# A nanobody meets a tryptophan on a helix-turn-helix protein

Let's begin with a tryptophan. It sits at the end of a helix in our target, a sigma factor-like helix-turn-helix DNA-binding protein from Actinomycetes, and its broad ring offers a nanobody plenty to lean against.

Here is the target: MEAHHDSNPLDRVHINDVLERLSTPHREVLTLRAWGLNEEEMAETLHLPVGTVRSRLHRARRCFQEAWYPSAA

And here is the starting nanobody: QVQLVESGGGLVQAGGSLRLSCAASGIISSSYSMGWYRQAPGKERELVAGITLGLGLTYYADSVKGRFTISRDNAKNTVYLQMNSLKPEDTAVYYCAAINVYRGGPAYWGQGTQVTVSS

Backbone model:
Amino acid sequence: MEAHHDSNPLDRVHINDVLERLSTPHREVLTLRAWGLNEEEMAETLHLPVGTVRSRLHRARRCFQEAWYPSAA
Amino acid sequence: QVQLVESGGGLVQAGGSLRLSCAASGIISSSYSMGWYRQAPGKERELVAGITLGLGLTYYADSVKGRFTISRDNAKNTVYLQMNSLKPEDTAVYYCAAINVYRGGPAYWGQGTQVTVSS
């Protein structure tokens, strides 16, 4: 049984397992976003076009959800 | 439960240096990132610097690049902010944060340490 009903997700998920499913570029954009950077600041930091940051962030969020909730098929 | 305690703040003259420390108690996974934020009176809290362990990723706000250095001592569960060439504009309460990608932002905050830079 998946136990998401009243638990703190940090206590129930091994973050290392989630990070192993993410590519380095995906981990980078999620990290910068979590620090509070906007897409333009991310683009400057990573030396990427803003459009690339937007698409990468979108894909990184999907990959993160798949790793976090792997029972969803 | 994680608690973050900042130290090293104080009053310093412009051009001087301070070293802030953020000691963590409790379990911090190596996959957490850490950040220093600051808040001047009447202003919003802003990111100053961030650091990861596993990615080799660091970040500095433009206003502090070349003057501030963030570092991490994993054995002591401590993050440092070396602040050189301080300016009156750096005056603020400095907060340490533990940041989690799952939460999309800071999960834990310290109580803050005051830094005051006089001209």
């Amino acid at each position: 049984m998946e136990a998401h009903h009243d638990s703190n997700p940090l206590d129930r998920v091994h973050i290392n397992d989630v990070l192993e499913r993410l590519s380095t570029p995906h981990r980078e954009v999620l990290t910068l976003r979590a620090w509070g950077l906007n897409e333009e600041e991310m683009a400057e930091t990573l030396h990427l076009p803003v459009g690339t940051v937007r698409s990468r962030l979108h894909r990184a969020r999907r990959c993160f959800q798949e790793a976090w909730y792997p029972s969803a098929a | 439960q994680v608690q973050l305690v900042e130290s090293g703040g104080g009053l310093v003259q412009a051009g001087g240096s301070l070293r802030l420390s953020c000691a963590a108690s409790g379990i911090i996974s190596s996959s957490y990132s850490m950040g220093w934020y600051r808040q001047a009176p009447g202003k919003e809290r802003e990111l100053v610097a961030g650091i990861t362990l596993g990615l080799g990723l660091t970040y500095y706000a433009d206003s502090v690049k070349g003057r501030f250095t963030i570092s991490r001592d994993n054995a002591k569960n401590t993050v440092y902010l070396q602040m050189n060439s301080l300016k009156p504009e750096d005056t603020a309460v400095y907060y340490c944060a533990a940041i989690n990608v799952y939460r999309g932002g800071p999960a834990y905050w310290g109580q803050g340490t005051q830094v005051t830079v006089s001209s």

Every structure and outcome you will meet is a computer prediction, with no experiment behind it. Residues are numbered sequentially along each chain, not by an antibody scheme.

Our tryptophan is the target's W35, surrounded by the binder's S33, Y37, L47, T52, Y59 and I99. Nearby, the binder's CDR3 loop reaches the target's L30, F64 and W68. Each candidate mutates the best design so far and is compared with it.

## Y32H/S33G/Y59D/G104K

In the binder's CDR1, Y32 has no steady partner, while S33 hydrogen-bonds to the target's W35. Y59 in CDR2 rests on the target's W35 and L37, and G104 in CDR3 grazes R33 and A34.

Given these mutations, predicted binding drops sharply, and no reliable pose emerges. Removing a hydrogen bond and putting a charge against hydrophobic residues could both hurt, but we cannot separate the four changes.

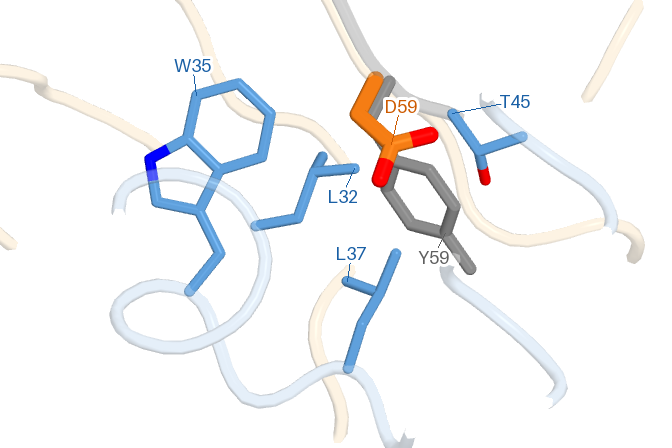
Y59D laid onto the earlier pose near the target's W35 and L37, with the old side chain gray, the new one orange and target residues blue. Each close-up shows one of several predicted models, with close polar atoms joined by dashes; a bond that most other predictions lack is treated as absent in the text.

## G50R

The binder's G50, in CDR2, just brushes the target's W35. For the G50R variant, binding probably deteriorates a great deal, and the model cannot settle on a complex. Glycine has no side chain, so a long, charged arginine may take space the tryptophan needs.

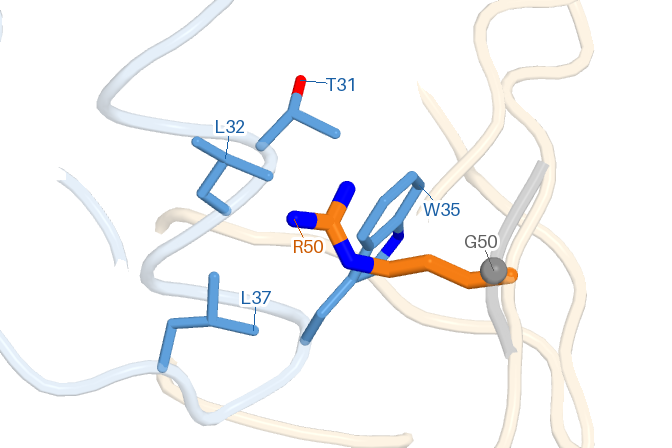
G50R laid onto the earlier pose, with the target's T31, L32, W35 and L37.

## G50V

Now the same glycine beside the target's W35 becomes a small, uncharged valine. Relative to the best design so far, G50V makes a much poorer predicted binder, again without a dependable pose. So charge alone is unlikely to be the trouble. Room, or glycine's backbone freedom, seems to matter.

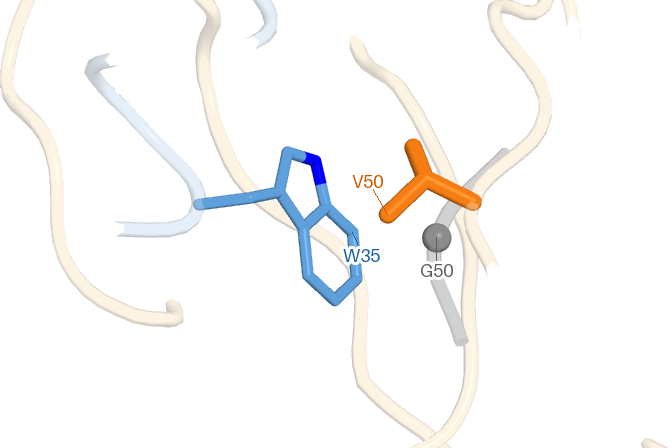
G50V beside the target's W35.

## S29F/T52I/L55T/Y102W

The binder's S29, in CDR1, grazes the target's N16. In CDR2, T52 meets the target's W35 and L55 meets R27, while Y102 in CDR3 lies against F64 and W68.

Should these mutations be adopted, the target is expected to be held more weakly. I52 adds the target's E28 and T31, and W102 adds Y69, but F29 finds no steady partner and T55 only skims T24 and E28. Losing leucine's contact with the arginine may outweigh the gains.

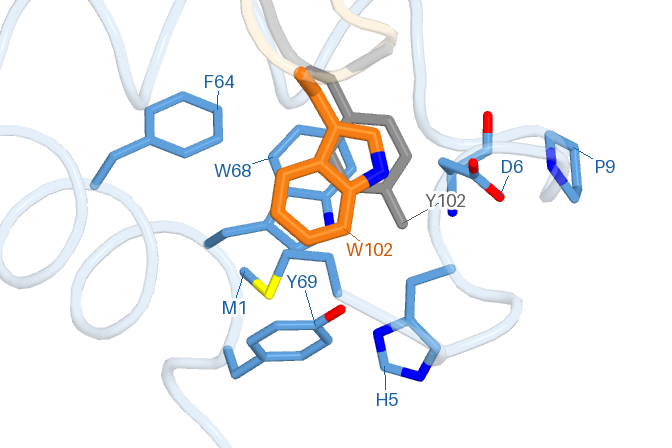
Y102W with target residues including F64, W68 and Y69.

## Y32F/L55I/Y59F/P106L

The binder's Y32 has no regular contact, L55 leans on the target's R27, Y59 covers W35 and L37, and P106 in CDR3 brushes A34.

For this variant, the computed strength of binding shrinks greatly, leaving no trustworthy pose. Three of the swaps look conservative, but they remove hydroxyls or move a branch point, and the fourth frees a backbone that proline restrained. Any could contribute.

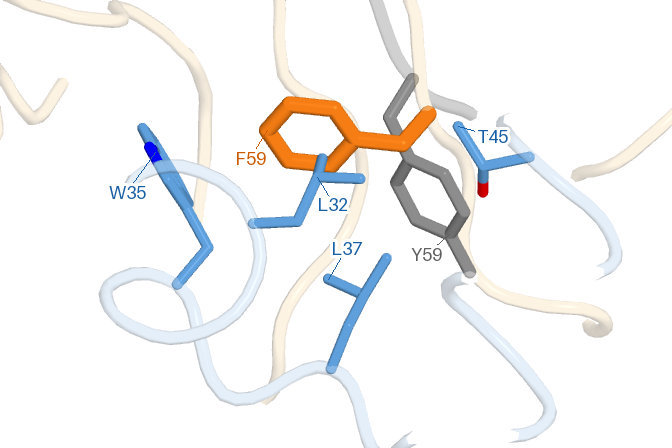
Y59F with the target's L32, W35, L37 and T45.

## S31K/I51Q/P106L

All three binder residues touch the target only lightly: S31 in CDR1 at I15, N16 and L19, I51 in CDR2 at W35, and P106 at A34.

This variant is predicted to bind far less strongly than the best design so far, and it has no convincing pose. Such faint contacts don't explain the loss. Perhaps the nanobody's own loops are disturbed.

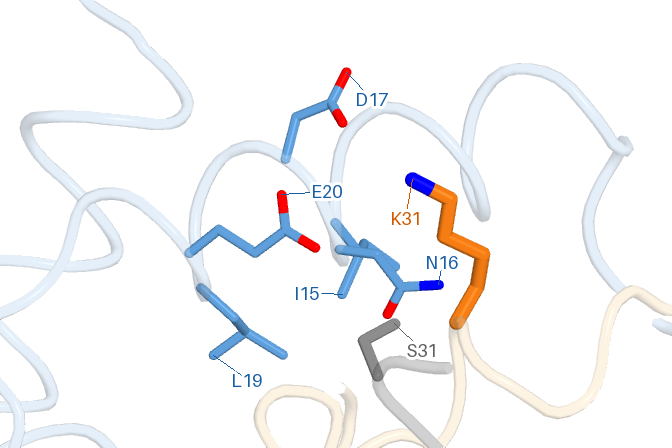
S31K near the target's I15, N16 and L19.

## S30L/S33M/Y59I/V101I

The binder's S30, in CDR1, skims the target's N16. S33 hydrogen-bonds to the target's W35, Y59 rests on W35 and L37, and V101 in CDR3 sits against L30 and F64.

With these mutations, modelled binding drops steeply, and the nanobody cannot be placed reliably. Methionine cannot replace serine's hydroxyl, and isoleucine lacks tyrosine's flat ring, so the fit around the tryptophan may suffer.

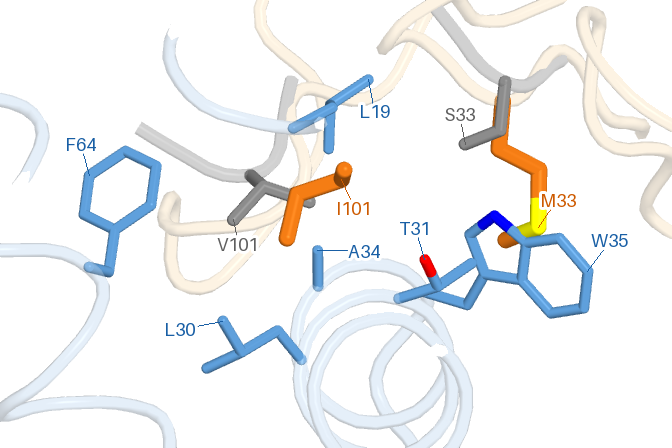
V101I and S33M laid onto the earlier pose near the target's L30, W35 and F64.

## T52W/L55R/Y59W/N100L

Here the binder's T52 and Y59 both touch the target's W35, with Y59 also on L37. L55 meets the target's R27, and N100 in CDR3 grazes I15 and A34.

Binding probably deteriorates severely. W52 leaves the target's W35 for R27, E28 and T31, and R55 only brushes T24. W59 keeps tyrosine's partners, L100 grazes A34, and the binder's V101 loses the target's F64. The added bulk may be distorting the fit.

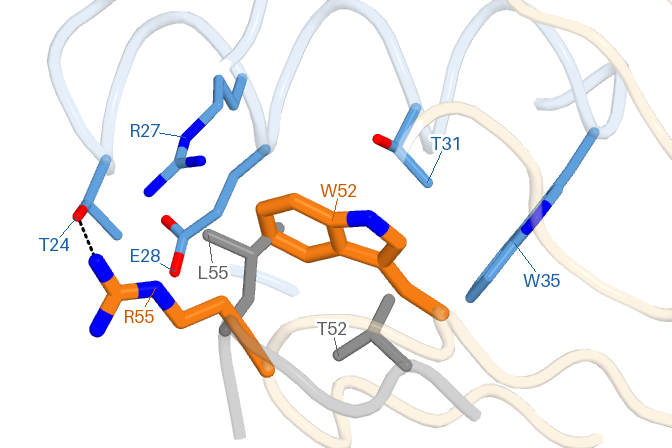
T52W and L55R with the target's T24, R27, E28, T31 and W35.

## Y102F

The binder's Y102 lies against the target's F64 and W68, and this mutation removes only its hydroxyl. Relative to the best design so far, Y102F makes a roughly equivalent predicted binder.

F102 keeps both partners and adds the target's I15, while the binder's S31 and V101 pick up N16 and L19. The hydroxyl seems dispensable here, but with no clear gain we keep the starting design.

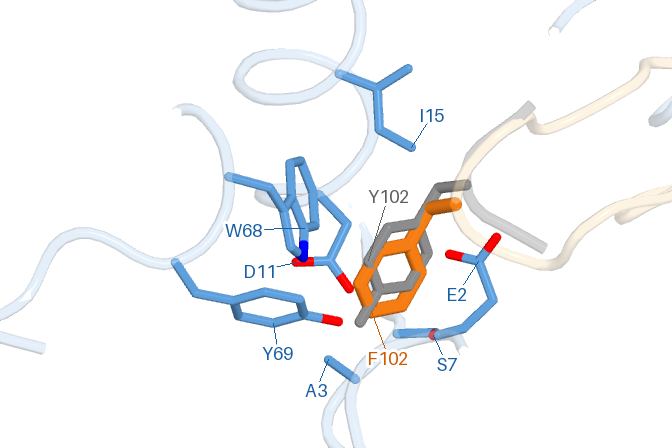
Y102F with target residues including I15, W68 and Y69.

## T52N

The binder's T52 presses on the target's W35. Should T52N be adopted, the target is predicted to be held more tightly, so we carry it forward.

N52 still touches the tryptophan. Elsewhere, the binder's L55 gains the target's T31, framework K65 forms a salt bridge with E44, and V101 trades F64 for L19. Asparagine's own contacts don't explain the gain, which may come from a subtle reseating of the nanobody.

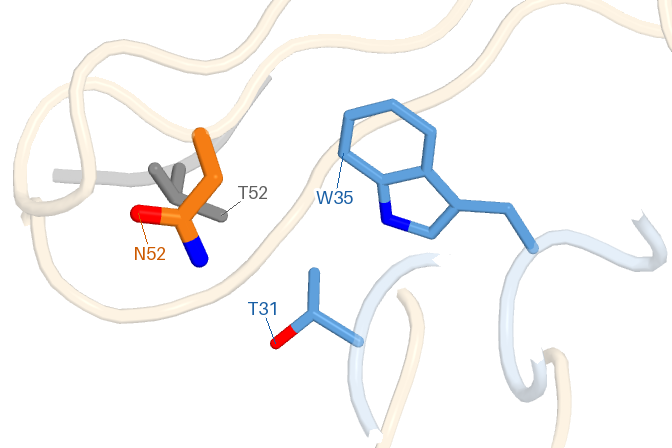
T52N with the target's T31 and W35.

## G50Y/L55W/Y102I/G104I

The binder's G50 brushes the target's W35, and L55 rests on R27 and T31. Y102 touches the target's F64 and W68 and now hydrogen-bonds to Y69, while G104 skims R33 and A34.

The predicted strength of binding shrinks greatly, and the pose shifts. Y50 reaches the target's T31, L32 and W35, W55 meets L19 and R27, I102 keeps only F64, and I104 finds I15. The binder's S33 and Y59 lose their hydrogen bond and packing, respectively, with the tryptophan. Bulk at position 50 may be displacing them.

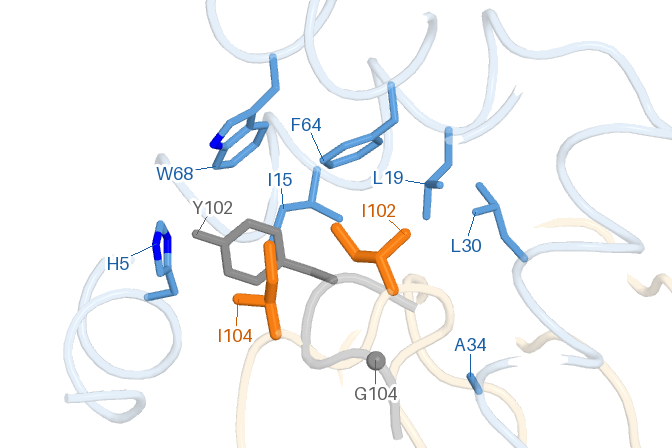
Y102I and G104I near the target's I15, F64 and W68.

## I99V

The binder's I99, in CDR3, sits against the target's A34 and W35. The I99V variant is computed to bind about as strongly as the best design so far, and we leave it aside.

Valine keeps both partners, so the extra carbon appears unnecessary. The hydrogen bond to the target's W35 passes from the binder's S33 to its M34 backbone, while L57 gains the tryptophan and L55 loses T31.

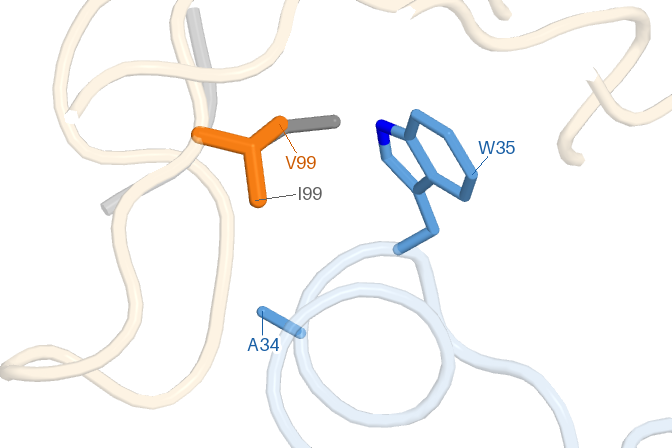
I99V with the target's A34 and W35.

## L55N/Y59H/G104P/P106V

The binder's L55 leans on the target's R27 and T31, and Y59 on W35 and L37. G104 and P106 both graze the target's A34, with G104 also near R33.

Given these mutations, expected binding drops heavily, with no credible pose. CDR2 becomes more polar where it had nonpolar packing, and moving a proline could reshape CDR3. Either might be responsible.

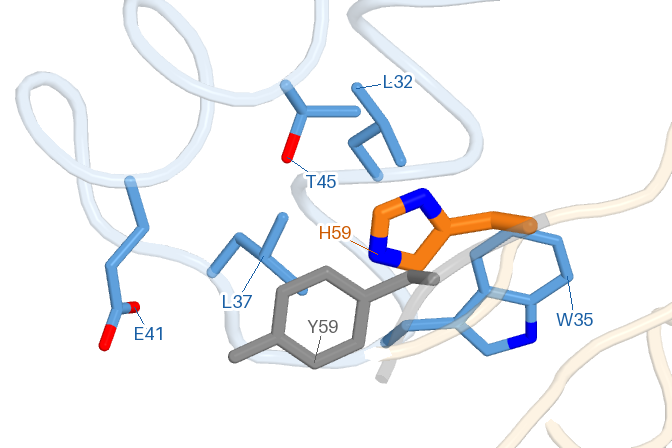
Y59H with target residues including W35, L37 and T45.

## G50S/L55A/Y59K/G105V

Two binder glycines make glancing contacts, G50 with the target's W35 and G105, in CDR3, with A34. L55 rests on the target's R27 and T31, and Y59 on W35 and L37.

For this variant, binding probably deteriorates drastically, and no pose can be trusted. It fills space beside the tryptophan while removing a leucine and an aromatic ring, so we cannot tell whether serine alone would be tolerated.

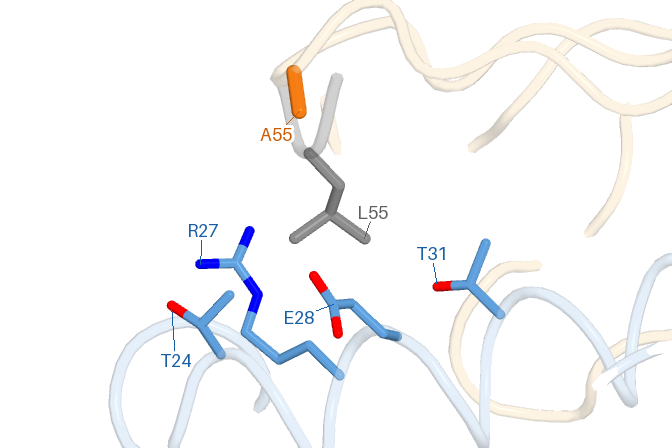
L55A laid onto the earlier pose, with the target's T24, R27, E28 and T31.

## S31D/Y102F/R103F/P106N

The binder's S31 hydrogen-bonds to the target's N16, and Y102 engages F64, W68 and Y69. R103 in CDR3 has no steady partner, and P106 brushes the target's A34.

Relative to the best design so far, these mutations make a better predicted binder, and all four go forward. The pose shifts. F102 settles among the target's I15, L19, L22, L30 and F64, while F103 covers H4, F64 and W68. D31 touches the target's I15 and forms a salt bridge with R12, though it lies near the like-charged D6. N106 grazes H4.

The binder's M34 backbone takes over the hydrogen bond to the target's W35, and the K65 salt bridge disappears. Two rings covering a hydrophobic patch are a plausible source of the gain, but remember that Y102F alone made little difference earlier.

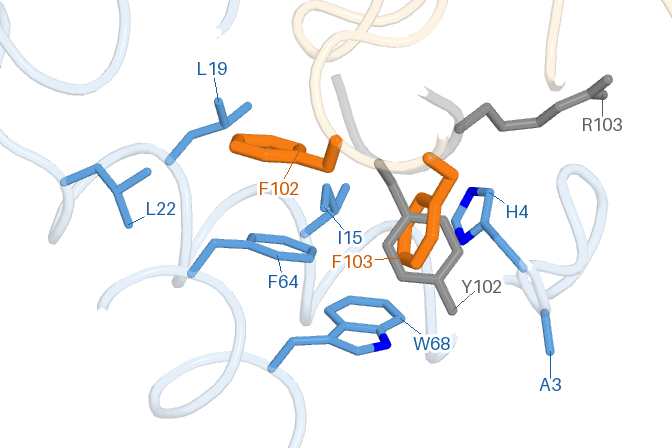
Y102F and R103F with target residues including L19, L22, F64 and W68.

## Y59F

The binder's Y59 now touches the target's T45 as well as W35 and L37. Should Y59F be adopted, the target is predicted to be held more weakly.

F59 keeps the target's W35 and L37 but loses T45. Farther off, the binder's F103 loses the target's H4, and D31 moves clear of D6. This candidate isolates the hydroxyl, which seems to extend the ring's reach and help seat the nanobody.

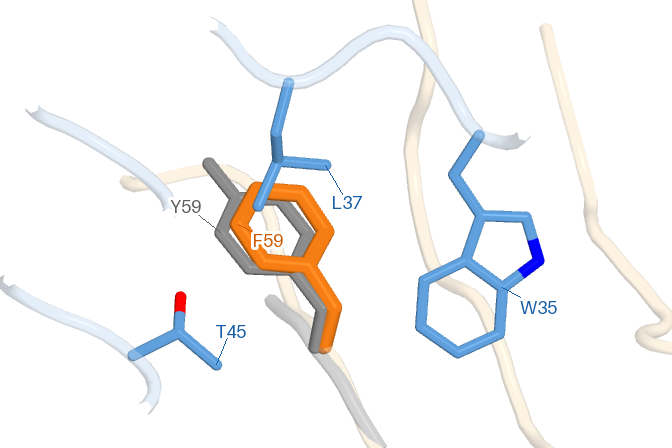
Y59F with the target's W35, L37 and T45.

## S30P/I99V/G104I

The binder's S30 skims the target's N16 and L19, I99 sits on A34, and G104 now grazes E2. For this variant, the modelled strength of binding grows, and we keep all three mutations.

P30 rests on the target's L19, V99 on A34 and W35, and I104 on R33 and A34. The binder's L55 loses the target's E28, and F102 loses I15. Since I99V alone was neutral earlier, the new nonpolar contacts at 30 and 104 are the likelier contributors, though neither is isolated.

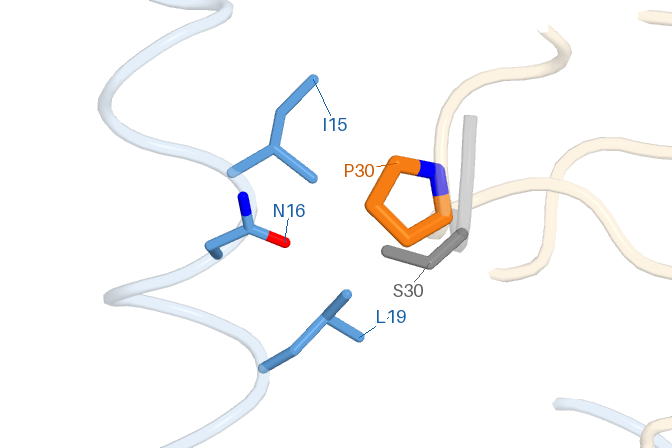
S30P with the target's I15, N16 and L19.

## L55T/F102Y/F103Y

The binder's L55 leans on the target's R27. F102 nestles among the target's L19, L22, L30 and F64, and F103 among A3, H5, F64 and W68.

This variant is predicted to bind far less strongly than the best design so far, and the model finds no reliable pose. Hydroxyls may be costly to bury in this hydrophobic patch, but L55T also appeared in an earlier weaker candidate and could share the blame.

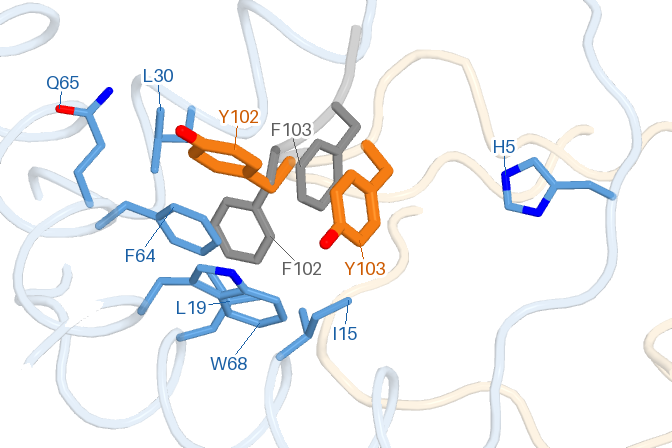
F102Y and F103Y with target residues including L19, L30, F64 and W68.

## What this target wants

The overall best design carries S30P/S31D/T52N/I99V/Y102F/R103F/G104I/P106N. It is predicted to bind far better than the start, with a confidently modelled interface.

Here is its sequence: QVQLVESGGGLVQAGGSLRLSCAASGIISPDYSMGWYRQAPGKERELVAGINLGLGLTYYADSVKGRFTISRDNAKNTVYLQMNSLKPEDTAVYYCAAVNVFFIGNAYWGQGTQVTVSS

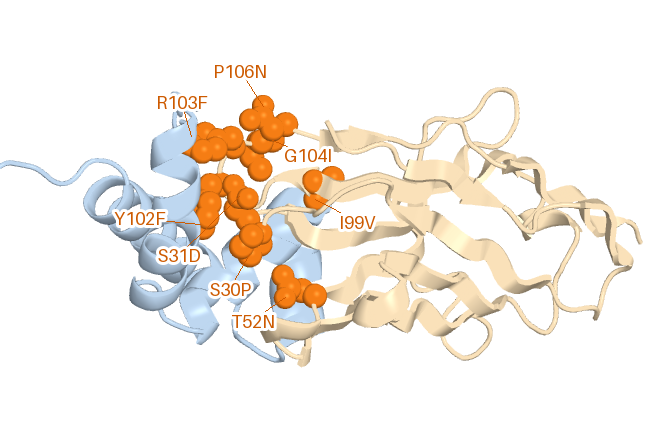
The final complex, with the target pale blue, the binder pale orange and side chains that differ from the start as orange spheres.

The predictions favor, first, a close fit around the target's W35. The binder's S33, L47, L57, Y59 and V99 pack against it, the M34 backbone hydrogen-bonds to it, and Y37 hydrogen-bonds to its backbone. They favor glycine at 50, asparagine over threonine at 52, and tyrosine at 59, hydroxyl included.

Second, they favor nonpolar cover for the neighboring surface. The binder's F102 and F103 span the target's L19, L22, L30, F64 and W68, supported by P30 on L19, V101 on L30 and T31, and I104 on R33 and A34. Leucine at 55, against the target's R27, is worth keeping too: every candidate replacing it fares worse, although always alongside other mutations.

Finally, the predictions argue against crowding position 50, replacing the tyrosine at 59 and, more tentatively, adding hydroxyls to the paired phenylalanines. Neither salt bridge seen along the way survives in the final model, so shape and hydrophobic fit look like better guides than charge.